# Mutational analysis of a nanobody against a Paenibacillus PepSY domain-containing protein

The starting design is a 113-residue nanobody (VHH) that sits across several strands and an adjoining loop of its target, a PepSY domain-containing protein from Paenibacillus. Every structure and binding outcome described here is computed rather than measured. Numbering is sequential along each chain and follows no antibody scheme.

Target sequence: MKKIYLILLMAVSITVIYQLHKPTIREDKAILKAKEYVNVINEKKSTGFHINRVTYCLLDNDTVWNRIIGSRQWTVMVDGVSVEINAYTGEFVRMIFPLDGVITELPK

Starting design: QVQLQESGGGLVQPGGSLRLSCAASGTDSSLYFMGWYRQAPGKERELVASIFKRDFKQYAESVEGRFTISRDNVKNTLYLQMNSLKPEDTAMYYCRDFITQSWGQGTQVTVSS

Structure prediction before any mutation:
């Protein structure tokens, strides 16, 4: 009984250490992904949103807890559009257009 | 579900100042991405200023250096300090929360001698 608790504690500790050291995508890739996601909207919705200027690019929600549960995100602002991207995979999370709404799934 | 109420508009002489307020209420307002818009008669609504995470602020070129956006998270209130007002600033001013897509009812600003 005590031996099983020790084994569980070791497994949890190894998992926590692994998650704390899990790498994120780099800033330049996050910017590239953000521009690609805005451009998906331009292509699928026949819009002309600009993708020229990046005015904000930070790794947000960077807490110890969020490292453990794998919930860190890049937030990138491209010409006034906020793009949230999974920090580990580069996958789309959410996009906020100040005049045109919030998108949580990219159009196909 | 955010309700927005603007106030502080009025009639002012060129060169004058006004401070607009936008009181936000609701159960789930995070208010981290908000802005001020204006609409002059016969024109499209335009973004004047926005405020984002970590107080990152952006302004339209026409108001840069004259207007200041700020927020008070304790009072859940967004502000627009407008200095050196010009007749071209005459418009209905609207507050918007970009997360919930909510609009206020607007407050009129008129700059005239």
């Amino acid at each position: 009984m005590k031996k099983i608790y020790l084994i569980l504690l070791m497994a949890v500790s190894i998992t926590v250490i692994y998650q704390l050291h899990k790498p994120t995508i780099r800033e330049d890739k996050a910017i590239l992904k953000a521009k690609e996601y805005v451009n998906v909207i331009n292509e699928k919705k026949s819009t002309g949103f600009h993708i020229n200027r990046v005015t904000y690019c930070l790794l947000d929600n960077d807490t110890v807890w969020n490292r453990i549960i794998g919930s860190r995100q890049w937030t990138v602002m491209v010409d006034g559009v906020s793009v949230e991207i999974n920090a580990y995979t580069g996958e789309f999370v959410r996009m906020i257009f100040p005049l045109d709404g919030v998108i949580t799934e990219l159009p196909k | 579900q955010v309700q927005l109420q603007e106030s502080g508009g009025g009639l002012v002489q060129p060169g004058g100042s006004l401070r607009l307020s936008c009181a936000a209420s609701g159960t789930d307002s995070s208010l981290y991405f908000m802005g001020w818009y204006r609409q002059a008669p016969g024109k499209e609504r335009e973004l004047v200023a926005s405020i984002f995470k970590r107080d990152f602020k952006q302004y339209a070129e026409s108001v840069e250096g004259r207007f200041t956006i700020s927020r008070d998270n304790v009072k859940n209130t967004l502000y627009l300090q407008m200095n050196s007002l010009k007749p071209e600033d005459t418009a209905m001013y609207y507050c918007r929360d970009f997360i919930t897509q909510s609009w206020g009812q607007g407050t009129q600003v008129t700059v005239s001698s």

In the binder's CDR1, Y32 hydrogen-bonds to target R94, and F33 rests on target M77, S82, I96 and P98. In CDR2, F52 and F56 cover a patch around target Y56 and M77, while K53 and R54 form salt bridges with target D60. CDR3 lies against target I96, P98 and G101, and the binder's framework residues Y37 and W103 meet target L99. Each round mutates the incumbent, the best design so far.

1. The first variant is F52W+R54A+R96G. Binder F52 contacts target Y56, T75, M77 and S82, binder R54 meets target L58 and D60, and binder R96 hydrogen-bonds to the target P98 backbone. The mutant is predicted to bind more avidly and becomes the incumbent. The larger W52 spans target M77, S82, I96 and P98, while A54 and G96 contribute little contact and binder Y32 loses its hydrogen bond. Framework R45 now packs against target L99, bonds to its backbone and forms a salt bridge with target D100. These gains may outweigh the losses, although no single mutation can be credited.

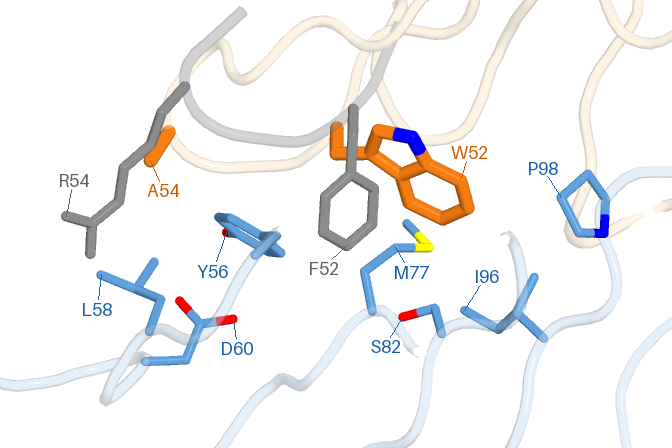
F52W and R54A near target L58, D60, M77 and P98, with old side chains gray, new ones orange and target residues blue. Here and below, any dashes link polar atoms that lie close in one sampled model; only those that persist from model to model count as bonds in the text.

2. F56V+Q101S alters binder F56, which leans on target Y56, and binder Q101, which touches target G101 and bonds to the target P98 backbone. The model suggests a looser binder. V56 still reaches target Y56, but S101 loses the hydrogen bond, probably because serine is too short. Binder K53 also loses a bond to target N61.

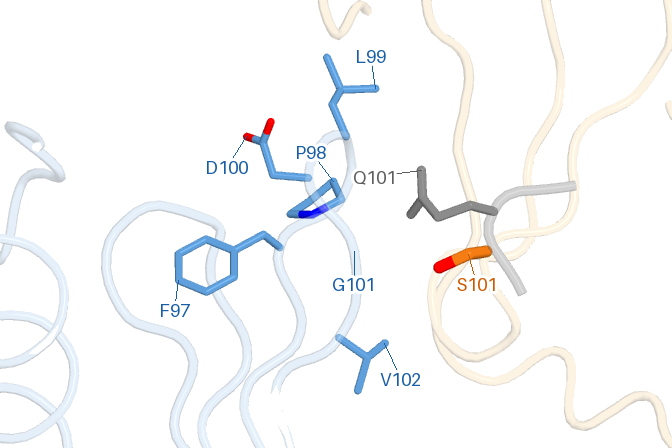
Q101S beside target P98 and G101.

3. F33L+W52L+F56W replaces three aromatics: F33 on target I96, W52 on the patch around target M77, and F56 on target Y56. The combination is predicted to be very harmful to binding. No reliable pose emerges, so any explanation is tentative, but the two leucines may cover too little of the surface.

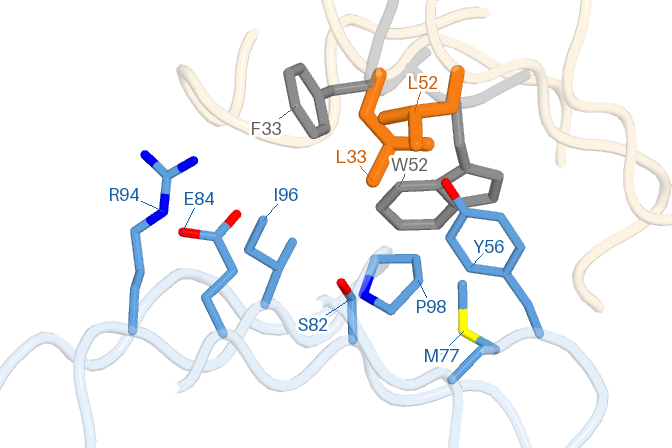
W52L and F33L overlaid on the incumbent's pose, near target M77, I96 and P98.

4. F56K+F98L exchanges the binder rings that rest on target Y56 and P98, respectively. The computed binding call is a large loss. The model cannot place this variant with confidence. Removing aromatic packing at two separate sites is a plausible cause.

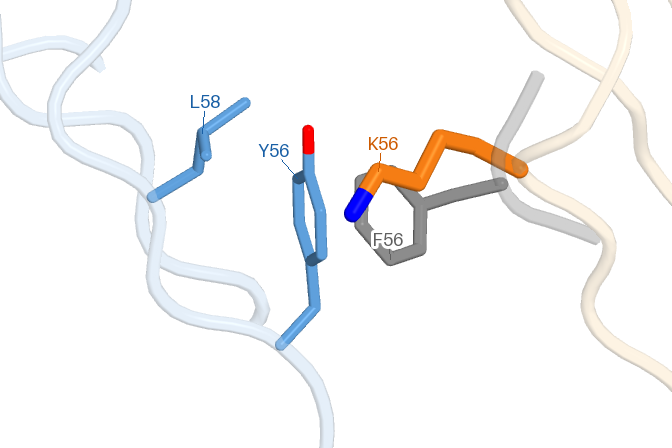
F56K overlaid on the incumbent's pose, near target Y56 and L58.

5. F56Y+F98Y+I99M changes the binder's contacts with target Y56, P98 and I96, respectively. The incumbent is expected to remain by far the better binder. Although the substitutions are conservative, the variant has no dependable pose. One possibility is that an added hydroxyl falls where it cannot find a hydrogen-bonding partner.

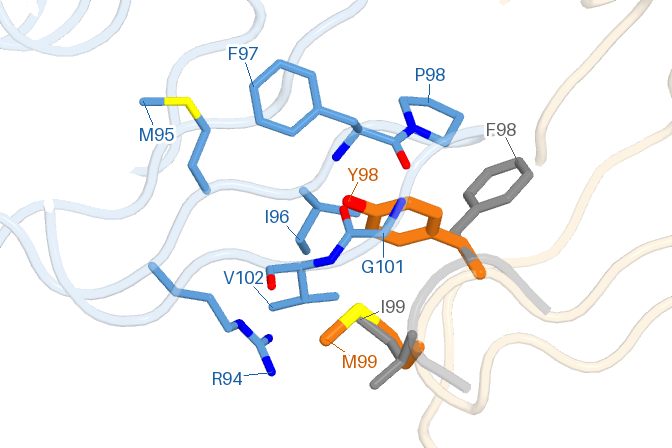
F98Y and I99M overlaid on the incumbent's pose, near target I96 and P98.

6. F33L+F98D replaces the phenylalanines lying on target I96 and P98. Given these mutations, the model expects greatly diminished binding. It finds no convincing arrangement, perhaps because aspartate is costly to strip of water and offers little packing against a proline ring.

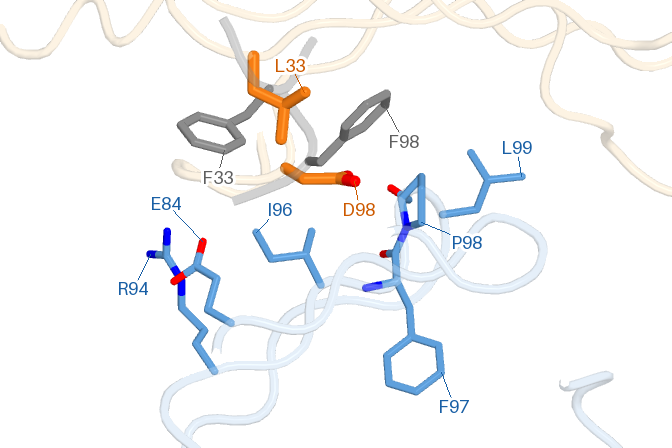
F98D and F33L overlaid on the incumbent's pose, near target I96 and P98.

7. F33R+A54I+I99F alters binder F33 and I99, both on target I96, and binder A54, which grazes target L58. The mutant is predicted to bind about as well as the incumbent, which is retained. R33 forms a salt bridge with target E84 but lies near the positive charge of target R94. I54 packs against target L58, and F99 against target R94. The new contacts may simply offset those given up.

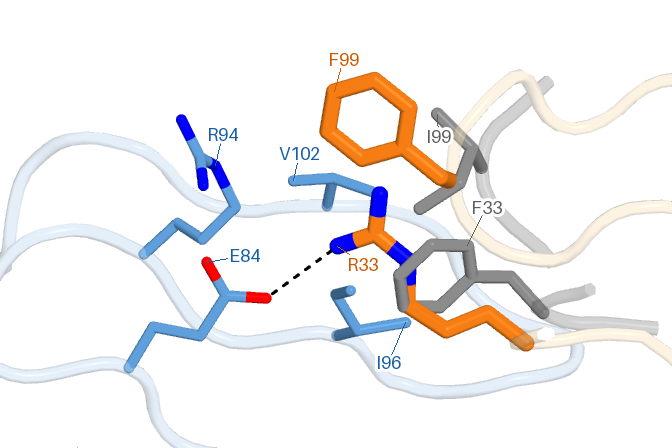
F33R and I99F with target E84, R94 and I96.

8. F33W+A54G+Q58R changes binder F33 on target I96, binder A54 near target L58, and binder Q58, which bonds to target T55 and touches target M77. The predicted result is a looser binder. W33 spreads over target M77, S82, I96 and P98, and R58 pairs with target D79. However, R58 also approaches target R53, G54 holds no steady contact, and binder K53 loses its bond to target N61. Repulsion and a more flexible CDR2 may outweigh the added packing.

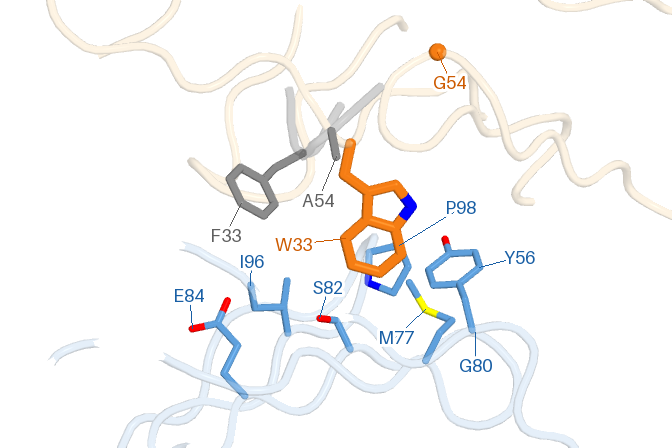
F33W and A54G with target M77, S82, I96 and P98.

9. Q58E+F98R+I99V replaces the glutamine at target T55 and M77, the ring on target P98 and the isoleucine on target I96. In the model, this is severely harmful to binding. No trustworthy pose is available to explain the result, though putting a charge at the nonpolar proline contact may contribute.

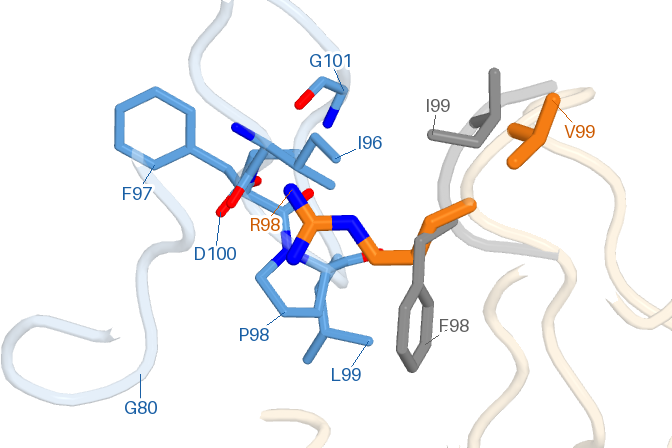
F98R and I99V overlaid on the incumbent's pose, near target I96 and P98.

10. W52F+A54G+F98R alters binder W52 and F98, which both touch target P98, and binder A54 at the edge of target L58. The predicted binding call is a large loss. The variant's placement is uncertain, possibly because both partners of the proline change at once.

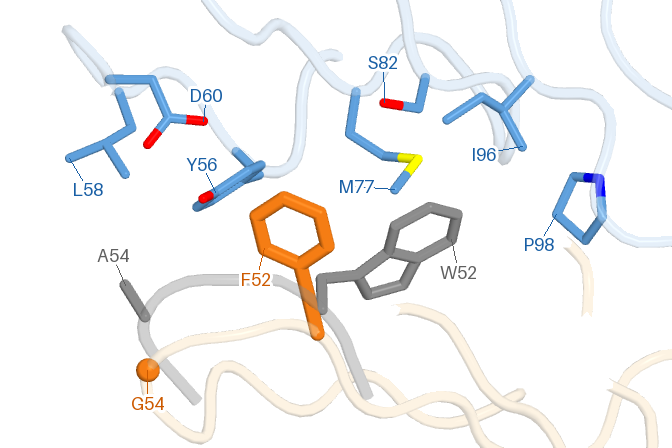
W52F and A54G overlaid on the incumbent's pose, near target L58, M77 and P98.

11. F33R+I99L replaces two side chains that pack against target I96. The variant is expected to outperform the incumbent as a binder and takes its place. R33 again pairs with target E84 despite the nearby target R94. Binder L99 settles against target R94 and V102, and binder A54 now rests on target L58. Round 7 has the same salt bridge without a net gain, which suggests that leucine at binder position 99, alanine at 54, or both fit better than the bulkier residues used there.

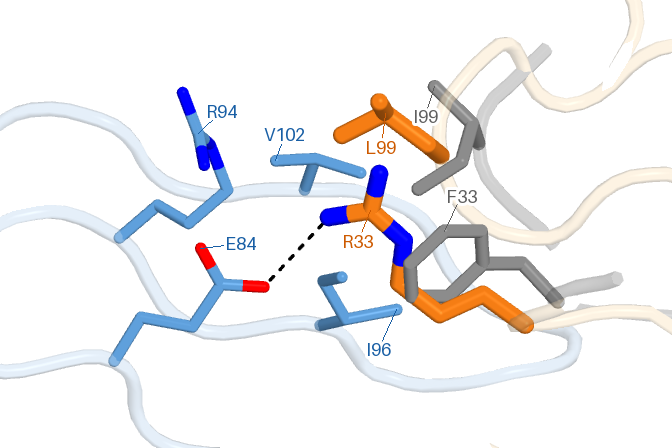
F33R and I99L with target E84, R94, I96 and V102.

12. F56Y+L99M changes binder F56, now on target T55 and Y56, and binder L99, on target R94 and V102. The model expects essentially unaltered binding, so neither mutation is carried forward. The new tyrosine adds a hydrogen bond to target T55 and contact with target M77, while M99 lies on target R94 and I96. Tolerance of this pair points to F98Y as the liability in round 5, although the background there differs.

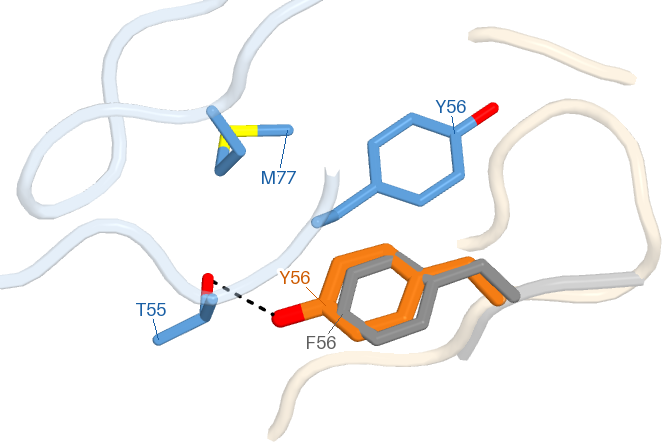
F56Y with target T55, Y56 and M77.

13. R33Y+Q58E+G96R alters binder R33, paired with target E84, binder Q58, now only brushing target T55 and M77, and binder G96, which has no stable contact. The mutant is predicted to bind far less avidly. Y33 hydrogen-bonds to target E84 and R96 regains the target P98 backbone, but binder R45 loses its hold on target L99 and D100. This mirrors round 1 and suggests that arginine at binder position 96 competes with the framework contact, though the other mutations may share in the loss.

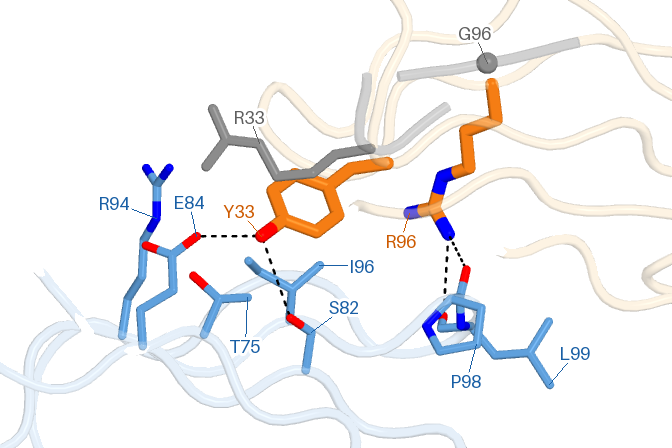
R33Y and G96R with target E84, I96, P98 and L99.

14. R33N+F56L+F98Y changes the arginine paired with target E84, the ring on target T55 and Y56, and the ring on target P98. The model makes this a much looser binder and gives it no reliable pose. Asparagine cannot keep the salt bridge, and the tyrosine may again suit the proline site poorly.

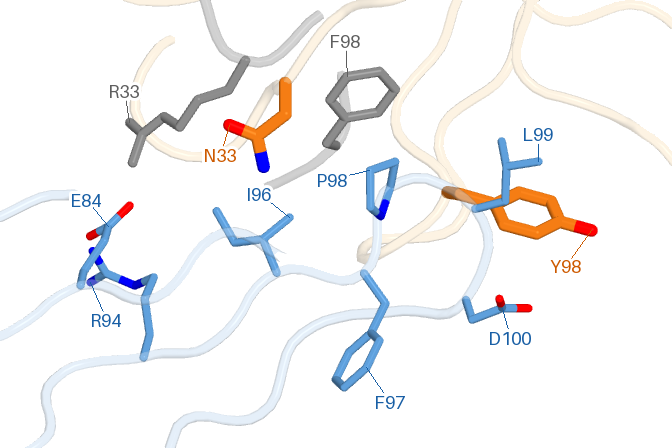
R33N and F98Y overlaid on the incumbent's pose, near target E84, R94 and P98.

15. Q58T+F98L replaces the glutamine that skims target T55 and M77 and the phenylalanine on target P98. The computed effect on binding is strongly harmful. T58 makes no lasting contact, while L98 still touches the proline. Binder W52 loses target P98, and binder R45 loses its packing against target L99 and its salt bridge with target D100. The F98 ring may therefore help to position neighbouring contacts in a way that leucine cannot.

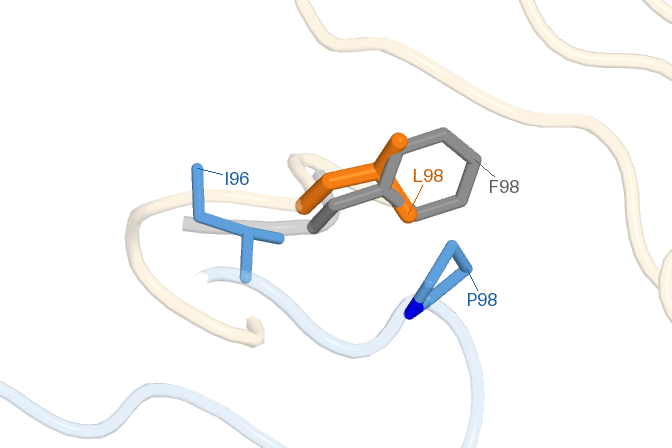
F98L with target I96 and P98.

16. F98K+L99D alters binder F98, on target P98, and binder L99, on target R94 and V102. The modelled binding call is a large loss. No well-defined complex results, plausibly because two charged groups replace side chains that provide nonpolar packing.

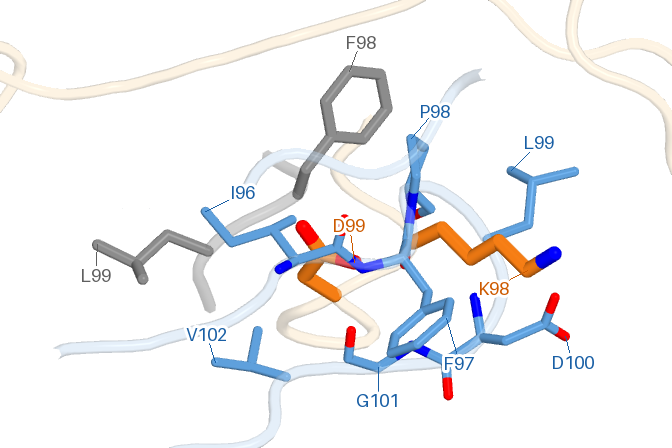
F98K and L99D overlaid on the incumbent's pose, near target P98 and V102.

17. A54V+F98V+L99Y changes the alanine on target L58, the ring on target P98 and the leucine on target R94 and V102. The incumbent is predicted to remain much the better binder. The variant cannot be placed reliably. Valine may be too short to stand in for the ring, but its effect cannot be separated from the others.

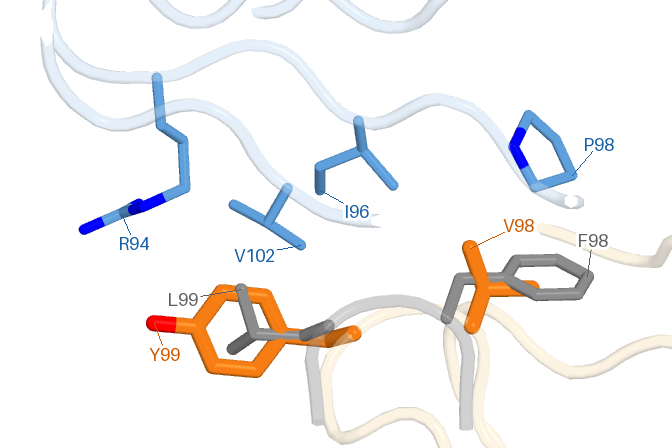
L99Y and F98V overlaid on the incumbent's pose, near target R94, P98 and V102.

18. Q58I+F98I puts isoleucine in place of the glutamine bordering target T55 and M77 and the phenylalanine on target P98. The model expects sharply diminished binding. The pose is unresolved, but the result agrees with round 15 in suggesting that hydrophobicity alone is insufficient at binder position 98.

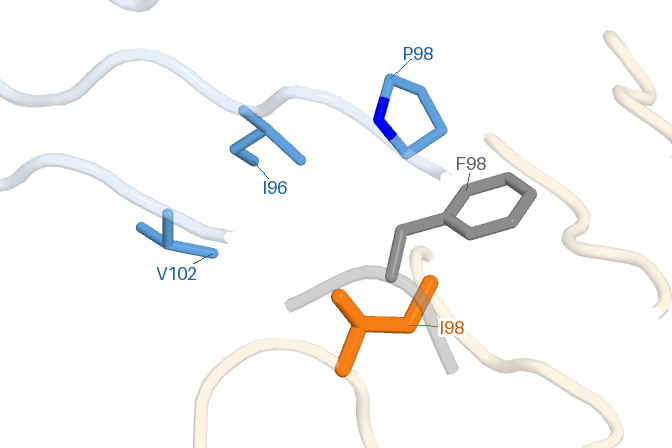
F98I overlaid on the incumbent's pose, near target I96, P98 and V102.

The best design overall comes from round 11 and carries F33R+F52W+R54A+R96G+I99L. It is predicted to bind far better than the starting design, and its interface is modelled with moderate confidence.

Final design: QVQLQESGGGLVQPGGSLRLSCAASGTDSSLYRMGWYRQAPGKERELVASIWKADFKQYAESVEGRFTISRDNVKNTLYLQMNSLKPEDTAMYYCGDFLTQSWGQGTQVTVSS

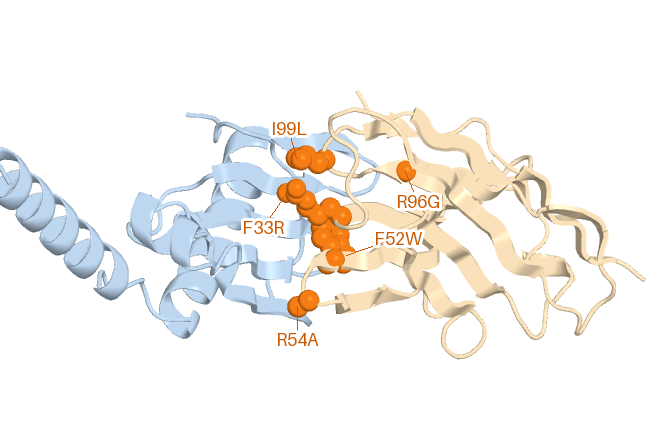
The whole final complex, with the target pale blue, the binder pale orange and side chains that differ from the start as orange spheres.

The predictions favor a binder that encloses the target's P98 and L99 loop. Binder W52 and F98 set aromatic rings against the proline, and binder Q101 bonds to its backbone. Framework Y37, R45, L47 and W103 surround target L99, with R45 also pairing with target D100. Those R45 contacts appear with glycine at binder position 96 and are absent with arginine there. Phenylalanine at binder position 98 is the most consistent preference: every variant that replaces it fares far worse, although none changes it alone.

Along the strands, the predictions favor arginine at binder position 33, facing target E84, together with a medium-sized nonpolar residue at 99, such as leucine or methionine, against target R94. In CDR2 they favor keeping K53 for target D60 and N61, alanine at 54 beside target L58, and phenylalanine or tyrosine at 56 over target T55 and Y56. These preferences are inferred from combined mutations. The changes to avoid are charged, aliphatic or hydroxyl-bearing replacements for binder F98, and new local contacts that come at the expense of the framework's hold on the target loop.